Student: The target is 4-oxalocrotonate tautomerase from Orbaceae: MPILTLTTSIAITESKQEKIAKSLTTLTSQCLHKNKDVTMVNIVPDHGLWFGANGLVTDAVYQLSIFITAGTNTEKDIVSWLDETWQYLRKELDIADDSVCYTSVLNNDGTNWGFNGINQSTRNKT

The starting antibody Fv is: VH: QVQLVQSGPEVKKPGTSMKISCKASGFDISMSYMQWVRQARGQRLEWIGWISPFSGNTNYAQKFQERVTITRDMSTSTAYMELSSLRSEDTAVYYCAAMLLDDEYFAYWGQGTLVTVSS VL: DIQMTQSPSSLSASVGDRVTITCRASQSVYSDLNWYQQKPGRAPKLLIYAASSLQSGVPSRFSGSGSGTDFTLTISSLQPEDFATYYCQQDYGRTYTFGQGTKLEIK

The predicted pose of the binder on its target:
Amino acid sequence: MPILTLTTSIAITESKQEKIAKSLTTLTSQCLHKNKDVTMVNIVPDHGLWFGANGLVTDAVYQLSIFITAGTNTEKDIVSWLDETWQYLRKELDIADDSVCYTSVLNNDGTNWGFNGINQSTRNKT
Amino acid sequence: QVQLVQSGPEVKKPGTSMKISCKASGFDISMSYMQWVRQARGQRLEWIGWISPFSGNTNYAQKFQERVTITRDMSTSTAYMELSSLRSEDTAVYYCAAMLLDDEYFAYWGQGTLVTVSS
Amino acid sequence: DIQMTQSPSSLSASVGDRVTITCRASQSVYSDLNWYQQKPGRAPKLLIYAASSLQSGVPSRFSGSGSGTDFTLTISSLQPEDFATYYCQQDYGRTYTFGQGTKLEIK
Repeated sequence: MPILTLTTSIAITESKQEKIAKSLTTLTSQCLHKNKDVTMVNIVPDHGLWFGANGLVTDAVYQLSIFITAGTNTEKDIVSWLDETWQYLRKELDIADDSVCYTSVLNNDGTNWGFNGINQSTRNKT
Repeated sequence: QVQLVQSGPEVKKPGTSMKISCKASGFDISMSYMQWVRQARGQRLEWIGWISPFSGNTNYAQKFQERVTITRDMSTSTAYMELSSLRSEDTAVYYCAAMLLDDEYFAYWGQGTLVTVSS
Repeated sequence: DIQMTQSPSSLSASVGDRVTITCRASQSVYSDLNWYQQKPGRAPKLLIYAASSLQSGVPSRFSGSGSGTDFTLTISSLQPEDFATYYCQQDYGRTYTFGQGTKLEIK
């Protein structure tokens, strides 16, 4: 049950946000083999991002994170997801090749997170 | 109008290679995973692999890993599948199919290409 | 690879009949299960995606159900144009696989 957060410097129409959310859900299923039915995508458009401690980034950039259960993916899966999401988002958001866009994978113990009051460790046993 | 048009039938000898083209029109190939599937007479559909429109990375079924190459040419909106070291059991109809990233389903199929491998 | 097993392999039915075809995966594919119709000499046609979602342009007499390992395609009232071979296909795993097919014949 992954949770994705995409924060970006550019404004994105509501219909384009829907396209990106569906696309990221698909890529997460293809690369990390996560259940699409319980994948959540949070999009934060038109947000201030500072890089290099010197000022607000004026070009298109983003930060992407994903929260997953530790031990459910190999390094090969993660490398694939990092590459596919970068290539997709760079094209979709028109990111320049020399831009720095951070992407992180947050592996969390299955006891420490879940949904609707039940942790992932308990859900995996059923 | 969404359309996938494949190259014509081929007759090949064992040990040779074949390459099938699949030209797309009416949709954005630059946002579509192009897939290849084959079907021998009276047999089930068999997935061969796909190519990412974003990275150009490929994913092949293990059975084909050593013999298949899937490529694409964005300028002509065309995907290609090449299978080498052909055997008689490679005789089949080969299909291309498009999977849209935001739809993710094999919704659009080419007409199929019969490849016959005989000595 | 995730193996897909369909049942039955073939069946005979009459126009107006209710028809049920099952598909079992060797491991959970969650809802990542598609159903296709194929007529002789034609490419497969997508009917159902994501286990239960009806593809645009497909008649409402077709429905899909199930999740995990067990899936069902139902045709509520069989029509003459529905005589074909039906395939399930999973798109969850690293490789995609199809069931062996179910041939639906006119009685």

Where do they meet?

Tutor: On a patch of helices and a neighboring loop. Every structure and change in binding here is a prediction, not a measurement. Numbering runs sequentially along each chain, and antibody residues carry VH or VL.

VH covers the helices. Its first two CDRs reach target Leu27, Gln30, Glu84, Tyr88 and Lys91, while CDR-H3 lies over Lys22, Ser23 and Thr26. VL mainly meets the target loop from His33 to Asp37.

Student: What is the net effect of VL Asp32→Trp?

Tutor: A large predicted loss. This CDR-L1 aspartate forms a salt bridge with target Lys36. Tryptophan removes the charge and adds a bulky ring that may crowd the loop, but the mutant has no reliable pose to confirm that. The starting design remains our reference.

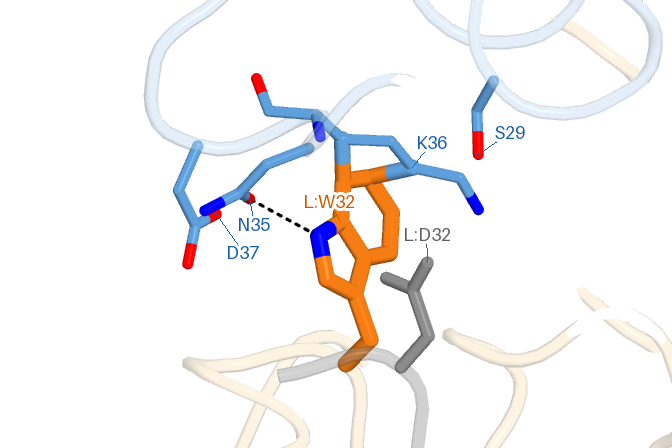
VL Asp32→Trp near target Asn35, Lys36 and Asp37, with the old side chain gray, the new one orange and target residues blue. Throughout, dashed lines are the polar contacts of just the one model drawn; the text follows the consensus of the predictions, so the two can differ.

Student: Does VH Tyr33→Lys + VL Arg94→Asn improve binding, or is it a liability?

Tutor: It's a severe predicted liability, so the reference stands. VH Tyr33 rests against target Leu27 and Gln30 and hydrogen-bonds to Glu84. VL Arg94 engages target His33 and pairs with Asp77. The mutant cannot be placed with confidence, and this pair alone cannot tell us which change is responsible.

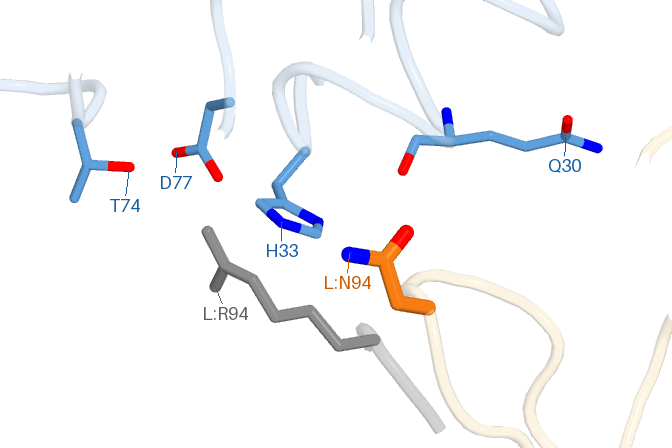
VL Arg94→Asn near target Gln30, His33 and Asp77.

Student: How does VH Ser52→Asp + VH Phe54→Met + VH Asp102→His change affinity?

Tutor: It is predicted to lower it sharply, and we keep none of them. In the reference, VH Ser52 hydrogen-bonds to target Glu84, VH Phe54 covers Gln87 and Tyr88, and VH Asp102 touches Lys22. An aspartate could repel Glu84, and methionine lacks the flat ring, but without a dependable pose these are guesses.

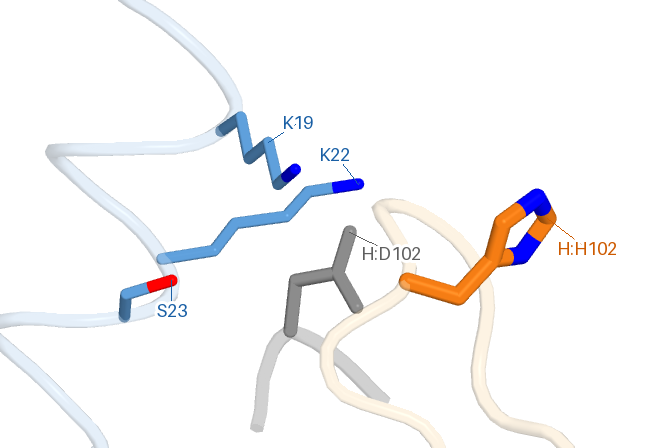
VH Asp102→His, overlaid on the reference pose, near target Lys19, Lys22 and Ser23.

Student: What is the net result of VH Ser52→Thr + VL Gly93→Leu?

Tutor: A large computed loss, with no trustworthy pose, so the reference stays. Threonine retains a hydroxyl for target Glu84 but adds a methyl group. VL Gly93 only grazes target His33, and leucine there needs more room and restricts the backbone. Either could be a poor fit.

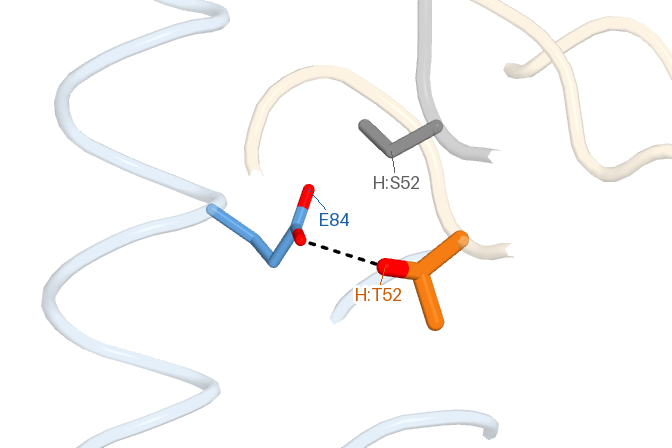
VH Ser52→Thr beside target Glu84.

Student: Does VL Arg94→Asn by itself help or hurt?

Tutor: It improves predicted binding and becomes the reference. The CDR-L3 arginine's contacts with target His33 and Asp77 go, and asparagine settles against Gln30. Elsewhere, VL Asp91 gains a salt bridge to target Lys36, and VH Pro53 and Phe54 reach Lys91, although VH Tyr33 loses Leu27 and Glu84. The shorter side chain may let the Fv seat better. This also points to VH Tyr33→Lys as the likely trouble in the earlier pair.

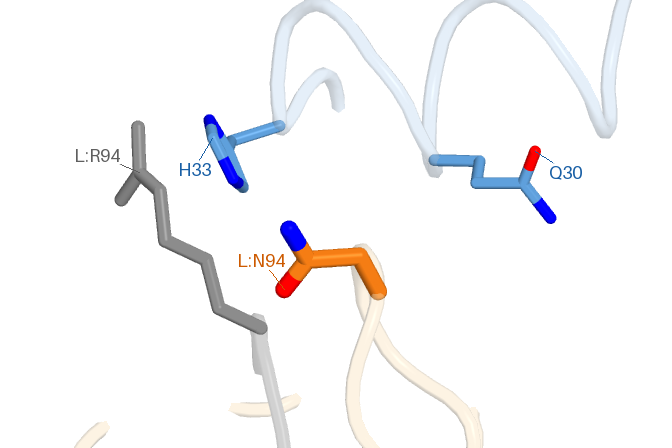
VL Arg94→Asn, with the old binder overlaid on the new pose, near target Gln30 and His33.

Student: What do VH Asp102→Glu + VH Glu104→Gly + VL Tyr92→Phe do to affinity?

Tutor: They raise it in the prediction, and all three carry forward. VH Glu102 touches target Lys19, where aspartate touched Lys22 as well. VH Gly104 gives up the hydrogen bond to target Thr26 and the salt bridge to Lys36. VL Phe92 stays against target His33 but loses the hydrogen bond to its backbone. VH Tyr33 does regain target Glu84, yet the contacts don't readily explain the gain, and no single change can take the credit.

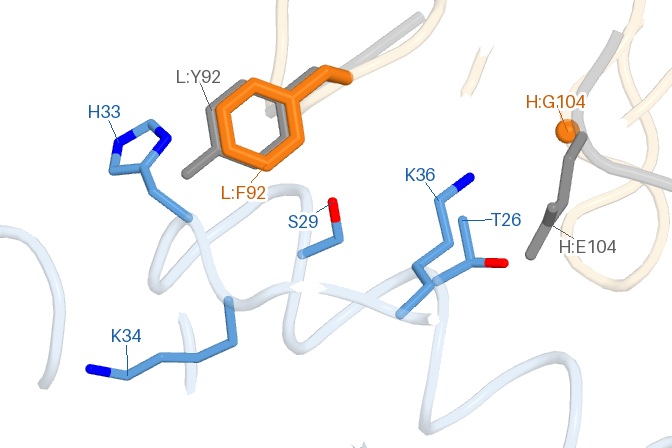
VL Tyr92→Phe and VH Glu104→Gly near target Thr26, His33 and Lys36.

Student: What is the net effect of VH Glu102→Arg?

Tutor: A net loss in predicted binding, so glutamate stays. Both side chains touch target Lys19, but the charge is reversed. With target Lys22 also close, the likely cause is a positive group facing a positive patch.

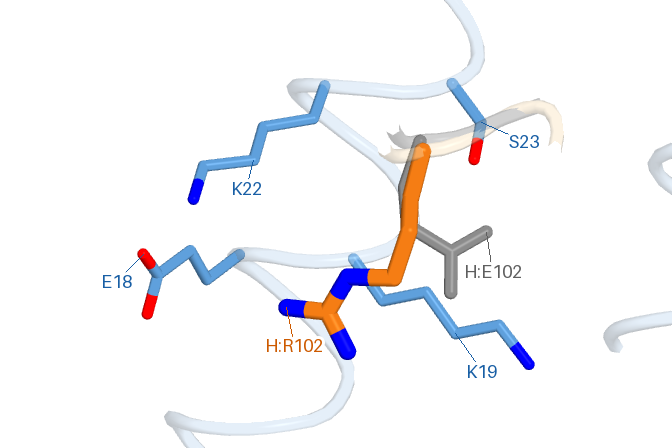
VH Glu102→Arg near target Lys19 and Lys22.

Student: Is VH Pro53→His an improvement or a liability?

Tutor: Neither; it's predicted to be neutral and is not kept. This CDR-H2 proline's backbone hydrogen-bonds to target Lys91, whereas histidine makes no lasting contact. VH Ser30 also loses its backbone bond there. Around target Gln30, VH Gln35 and Trp50 gain hydrogen bonds as VH Tyr33 loses its own, so the exchanges may cancel.

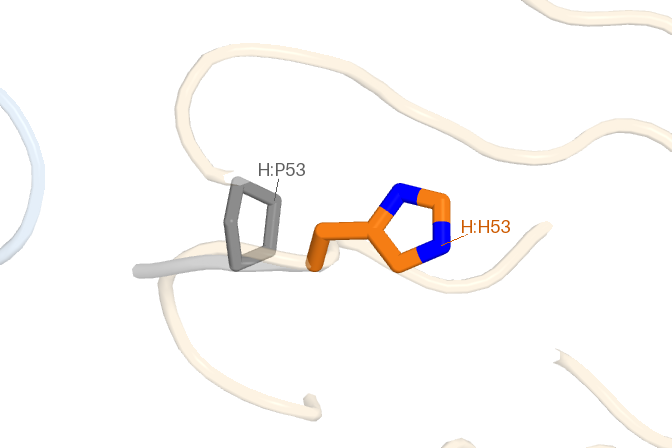
VH Pro53→His, with no target residue close enough to be drawn.

Student: How does VL Ser31→His affect affinity?

Tutor: It probably leaves predicted affinity unchanged, and serine stays. Both residues hydrogen-bond to target Asp37. Histidine also leans against it, but that extra contact apparently adds little.

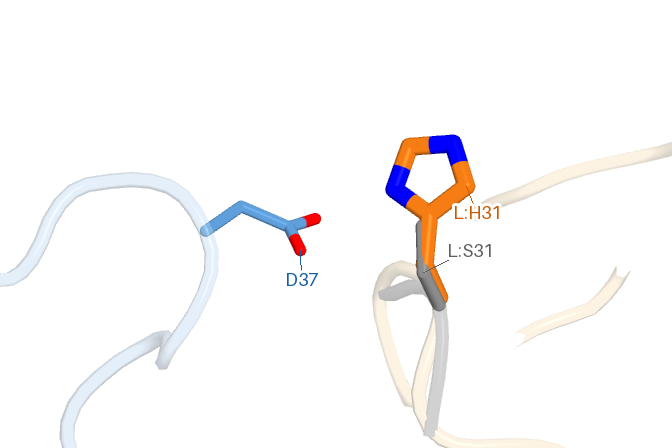
VL Ser31→His beside target Asp37.

Student: What is the net result of VH Met31→Leu + VL Asp91→Glu + VL Phe92→Leu?

Tutor: No net effect is predicted, so the reference holds. VH Leu31 keeps methionine's contact with target Tyr88 but not Lys91. VL Glu91 preserves the salt bridge to target Lys36, and VL Leu92 moves from His33 to Asn35. Around target Lys91, backbone hydrogen bonds give way to other bonds, including a salt bridge from VH Asp28. Each change keeps the residue's general character, which may explain the tolerance.

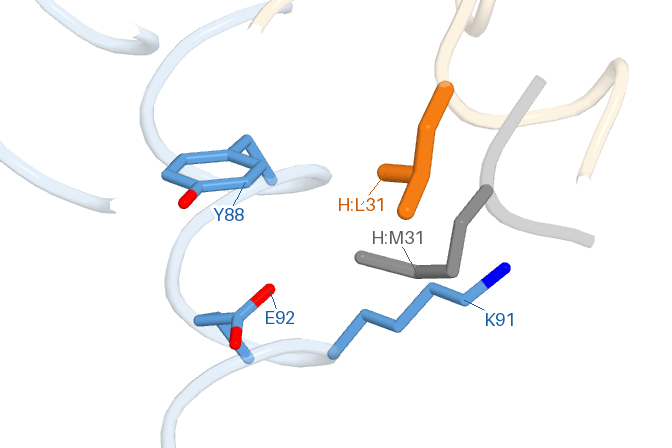
VH Met31→Leu near target Tyr88, Lys91 and Glu92.

Student: Does VH Met31→Trp + VL Asp32→Leu help or hurt?

Tutor: It comes out neutral in the model, and neither is adopted. VH Trp31 covers target Tyr88 and Lys91 and extends to Glu92. VL Leu32 trades the Lys36 salt bridge for contact along target Asn35, Lys36 and Asp37. The bridge is dispensable in this combination, which suggests that tryptophan's bulk was the earlier problem at VL position 32.

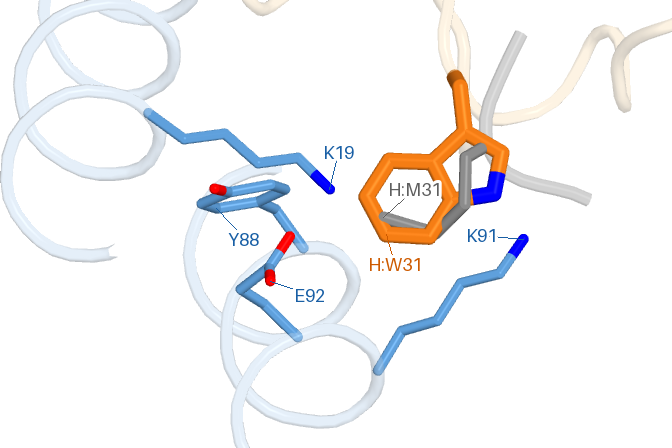
VH Met31→Trp near target Tyr88, Lys91 and Glu92.

Student: What happens to affinity with VH Leu101→Arg + VL Tyr30→Asp?

Tutor: Predicted affinity falls steeply, and both are dropped. VH Leu101 nestles among target Ser23, Thr26, Leu27 and Tyr88, while VL Tyr30 lies against Asn35. Putting a long, charged arginine into that partly hydrophobic spot could be costly, as could losing the tyrosine ring. No convincing pose emerges to show what happens.

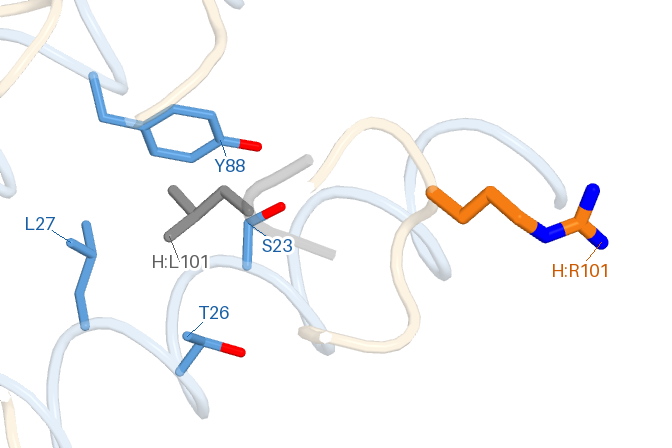
VH Leu101→Arg, overlaid on the reference pose, near target Ser23, Thr26, Leu27 and Tyr88.

Student: What is the net effect of VH Leu101→Pro + VL Asp91→Thr?

Tutor: A net gain in predicted binding, making this the reference. Proline keeps the contact with target Ser23 and the backbone hydrogen bond to Thr26, but no longer reaches Leu27 or Tyr88. VL Thr91 only brushes target Lys36, and both VL positions 91 and 32 lose their salt bridges to it. Meanwhile, VH Tyr33 recovers target Leu27 and VL Tyr96 hydrogen-bonds to Gln30. Proline may stiffen CDR-H3, and threonine may ease the crowding of negative charges, but their contributions cannot be separated.

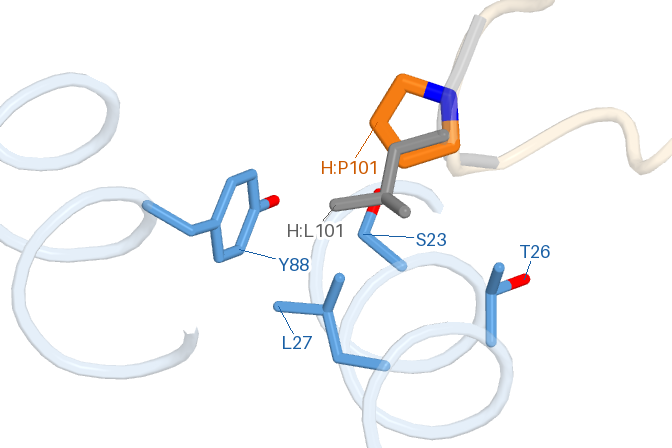
VH Leu101→Pro near target Ser23, Thr26, Leu27 and Tyr88.

Student: Is VH Ser30→Trp + VH Met31→Val + VL Asp32→Ser an asset or a liability?

Tutor: A predicted liability, so the reference stays. VH Trp30 loses the backbone hydrogen bond to target Lys91 and hardly meets it. VH Val31 still touches that lysine but misses Tyr88, and VL Ser32 has little contact left with target Lys36. All three contacts thin out, and any could contribute.

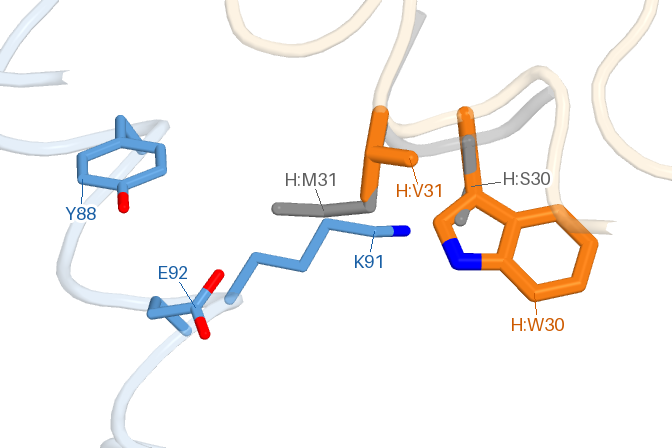
VH Ser30→Trp and VH Met31→Val near target Tyr88, Lys91 and Glu92.

Student: How does VH Met31→Asp change affinity?

Tutor: It probably lowers it, going by the prediction, and methionine is retained. Aspartate forms a salt bridge with target Lys91 but abandons Tyr88, and VH Tyr33 loses Leu27 and Glu84. An exposed charge pair seems a poor exchange for nonpolar cover. Leucine and tryptophan both reach target Tyr88 in neutral mutants, while valine and aspartate miss it in less favorable ones.

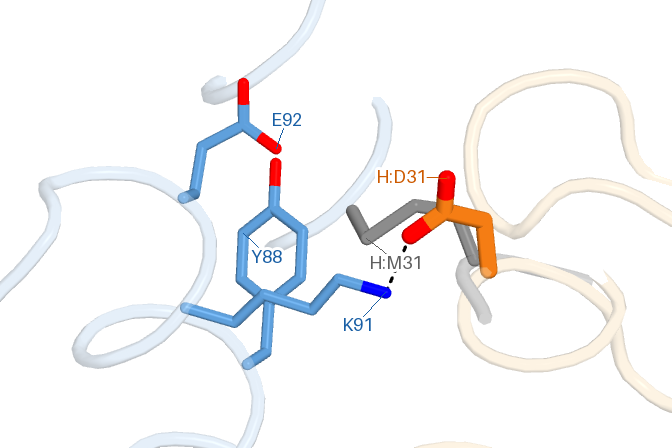
VH Met31→Asp near target Tyr88, Lys91 and Glu92.

Student: What is the net result of VH Ser55→Gln + VH Gly104→Asp?

Tutor: A large predicted loss, and neither is kept. VH Ser55 hydrogen-bonds to target Glu84, and glutamine may be too long for that spot. VH Gly104 just skims target Lys36. Aspartate could restrict the loop there, although earlier references tolerate glutamate. The pose is too uncertain to decide.

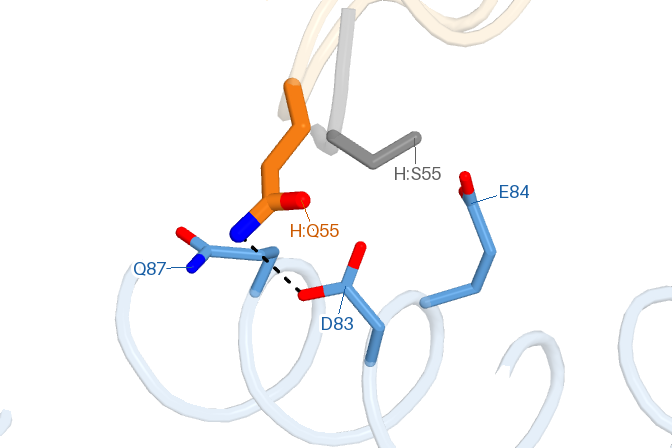
VH Ser55→Gln near target Asp83, Glu84 and Gln87.

Student: Does VH Tyr33→His + VH Ser55→Asn + VH Glu102→Tyr improve binding or harm it?

Tutor: It greatly harms predicted binding, and the reference stands. VH His33 keeps target Gln30 but loses Leu27 and Glu84, and VH Trp50 comes away from Gln30. VH Asn55 bonds to target Asp83 as well as Glu84, while VH Tyr102 still touches Lys19 and Lys22, without the complementary charge. The added contacts evidently fail to compensate. Losing VH Tyr33 is a plausible cause, but it is not isolated.

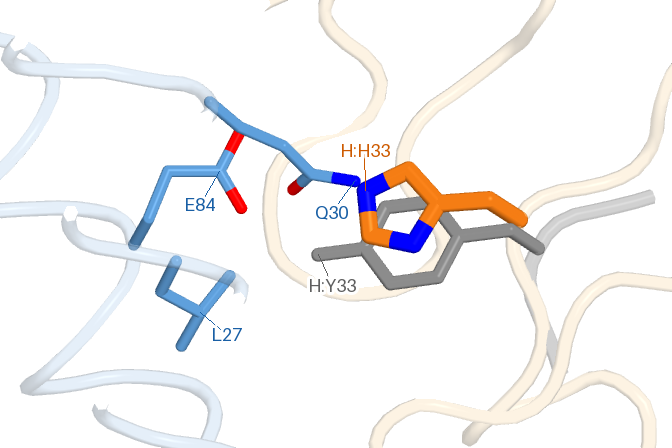
VH Tyr33→His near target Leu27, Gln30 and Glu84.

Student: Which design comes out best overall?

Tutor: The one carrying VH Leu101→Pro + VH Asp102→Glu + VH Glu104→Gly + VL Asp91→Thr + VL Tyr92→Phe + VL Arg94→Asn. It is predicted to bind far better than the start, with a confidently modelled interface: VH: QVQLVQSGPEVKKPGTSMKISCKASGFDISMSYMQWVRQARGQRLEWIGWISPFSGNTNYAQKFQERVTITRDMSTSTAYMELSSLRSEDTAVYYCAAMLPEDGYFAYWGQGTLVTVSS VL: DIQMTQSPSSLSASVGDRVTITCRASQSVYSDLNWYQQKPGRAPKLLIYAASSLQSGVPSRFSGSGSGTDFTLTISSLQPEDFATYYCQQTFGNTYTFGQGTKLEIK

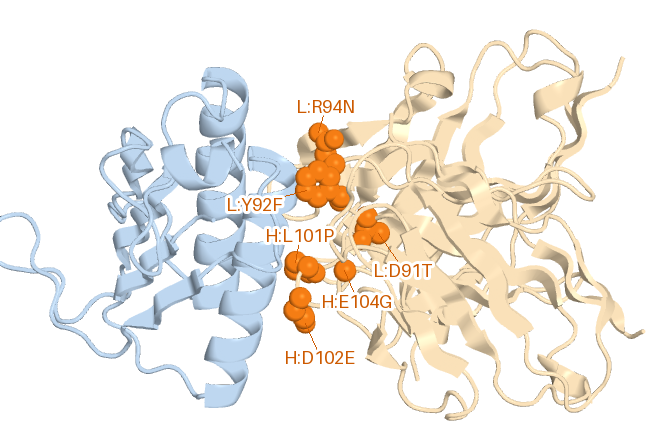
The final complex, with the target pale blue, the binder pale orange and side chains that differ from the start as orange spheres.

Student: So what does this target want from a binder?

Tutor: The predictions favor VH Tyr33 spanning target Leu27, Gln30 and Glu84, with small serines at VH 52 and 55 also bonding to Glu84. Over target Tyr88 and Lys91, they favor a sizeable nonpolar side chain at VH 31 alongside VH Phe54. In CDR-H3, they favor proline at 101 against target Ser23 and Thr26, an acid at 102 facing Lys19 and Lys22, and glycine at 104. On VL, they favor Phe92 against target His33, Tyr96 bonding to Gln30, and short, uncharged residues at 91 and 94. Much of this rests on combined changes or on contacts the best design retains.

The clearest things to avoid are tryptophan at VL 32, arginine at VH 102 and aspartate at VH 31. Replacing VH Tyr33 or enlarging VH Ser52 or Ser55 also looks risky, though only combinations show it. Salt bridges alone are a poor guide here, since every predicted improvement gives one up.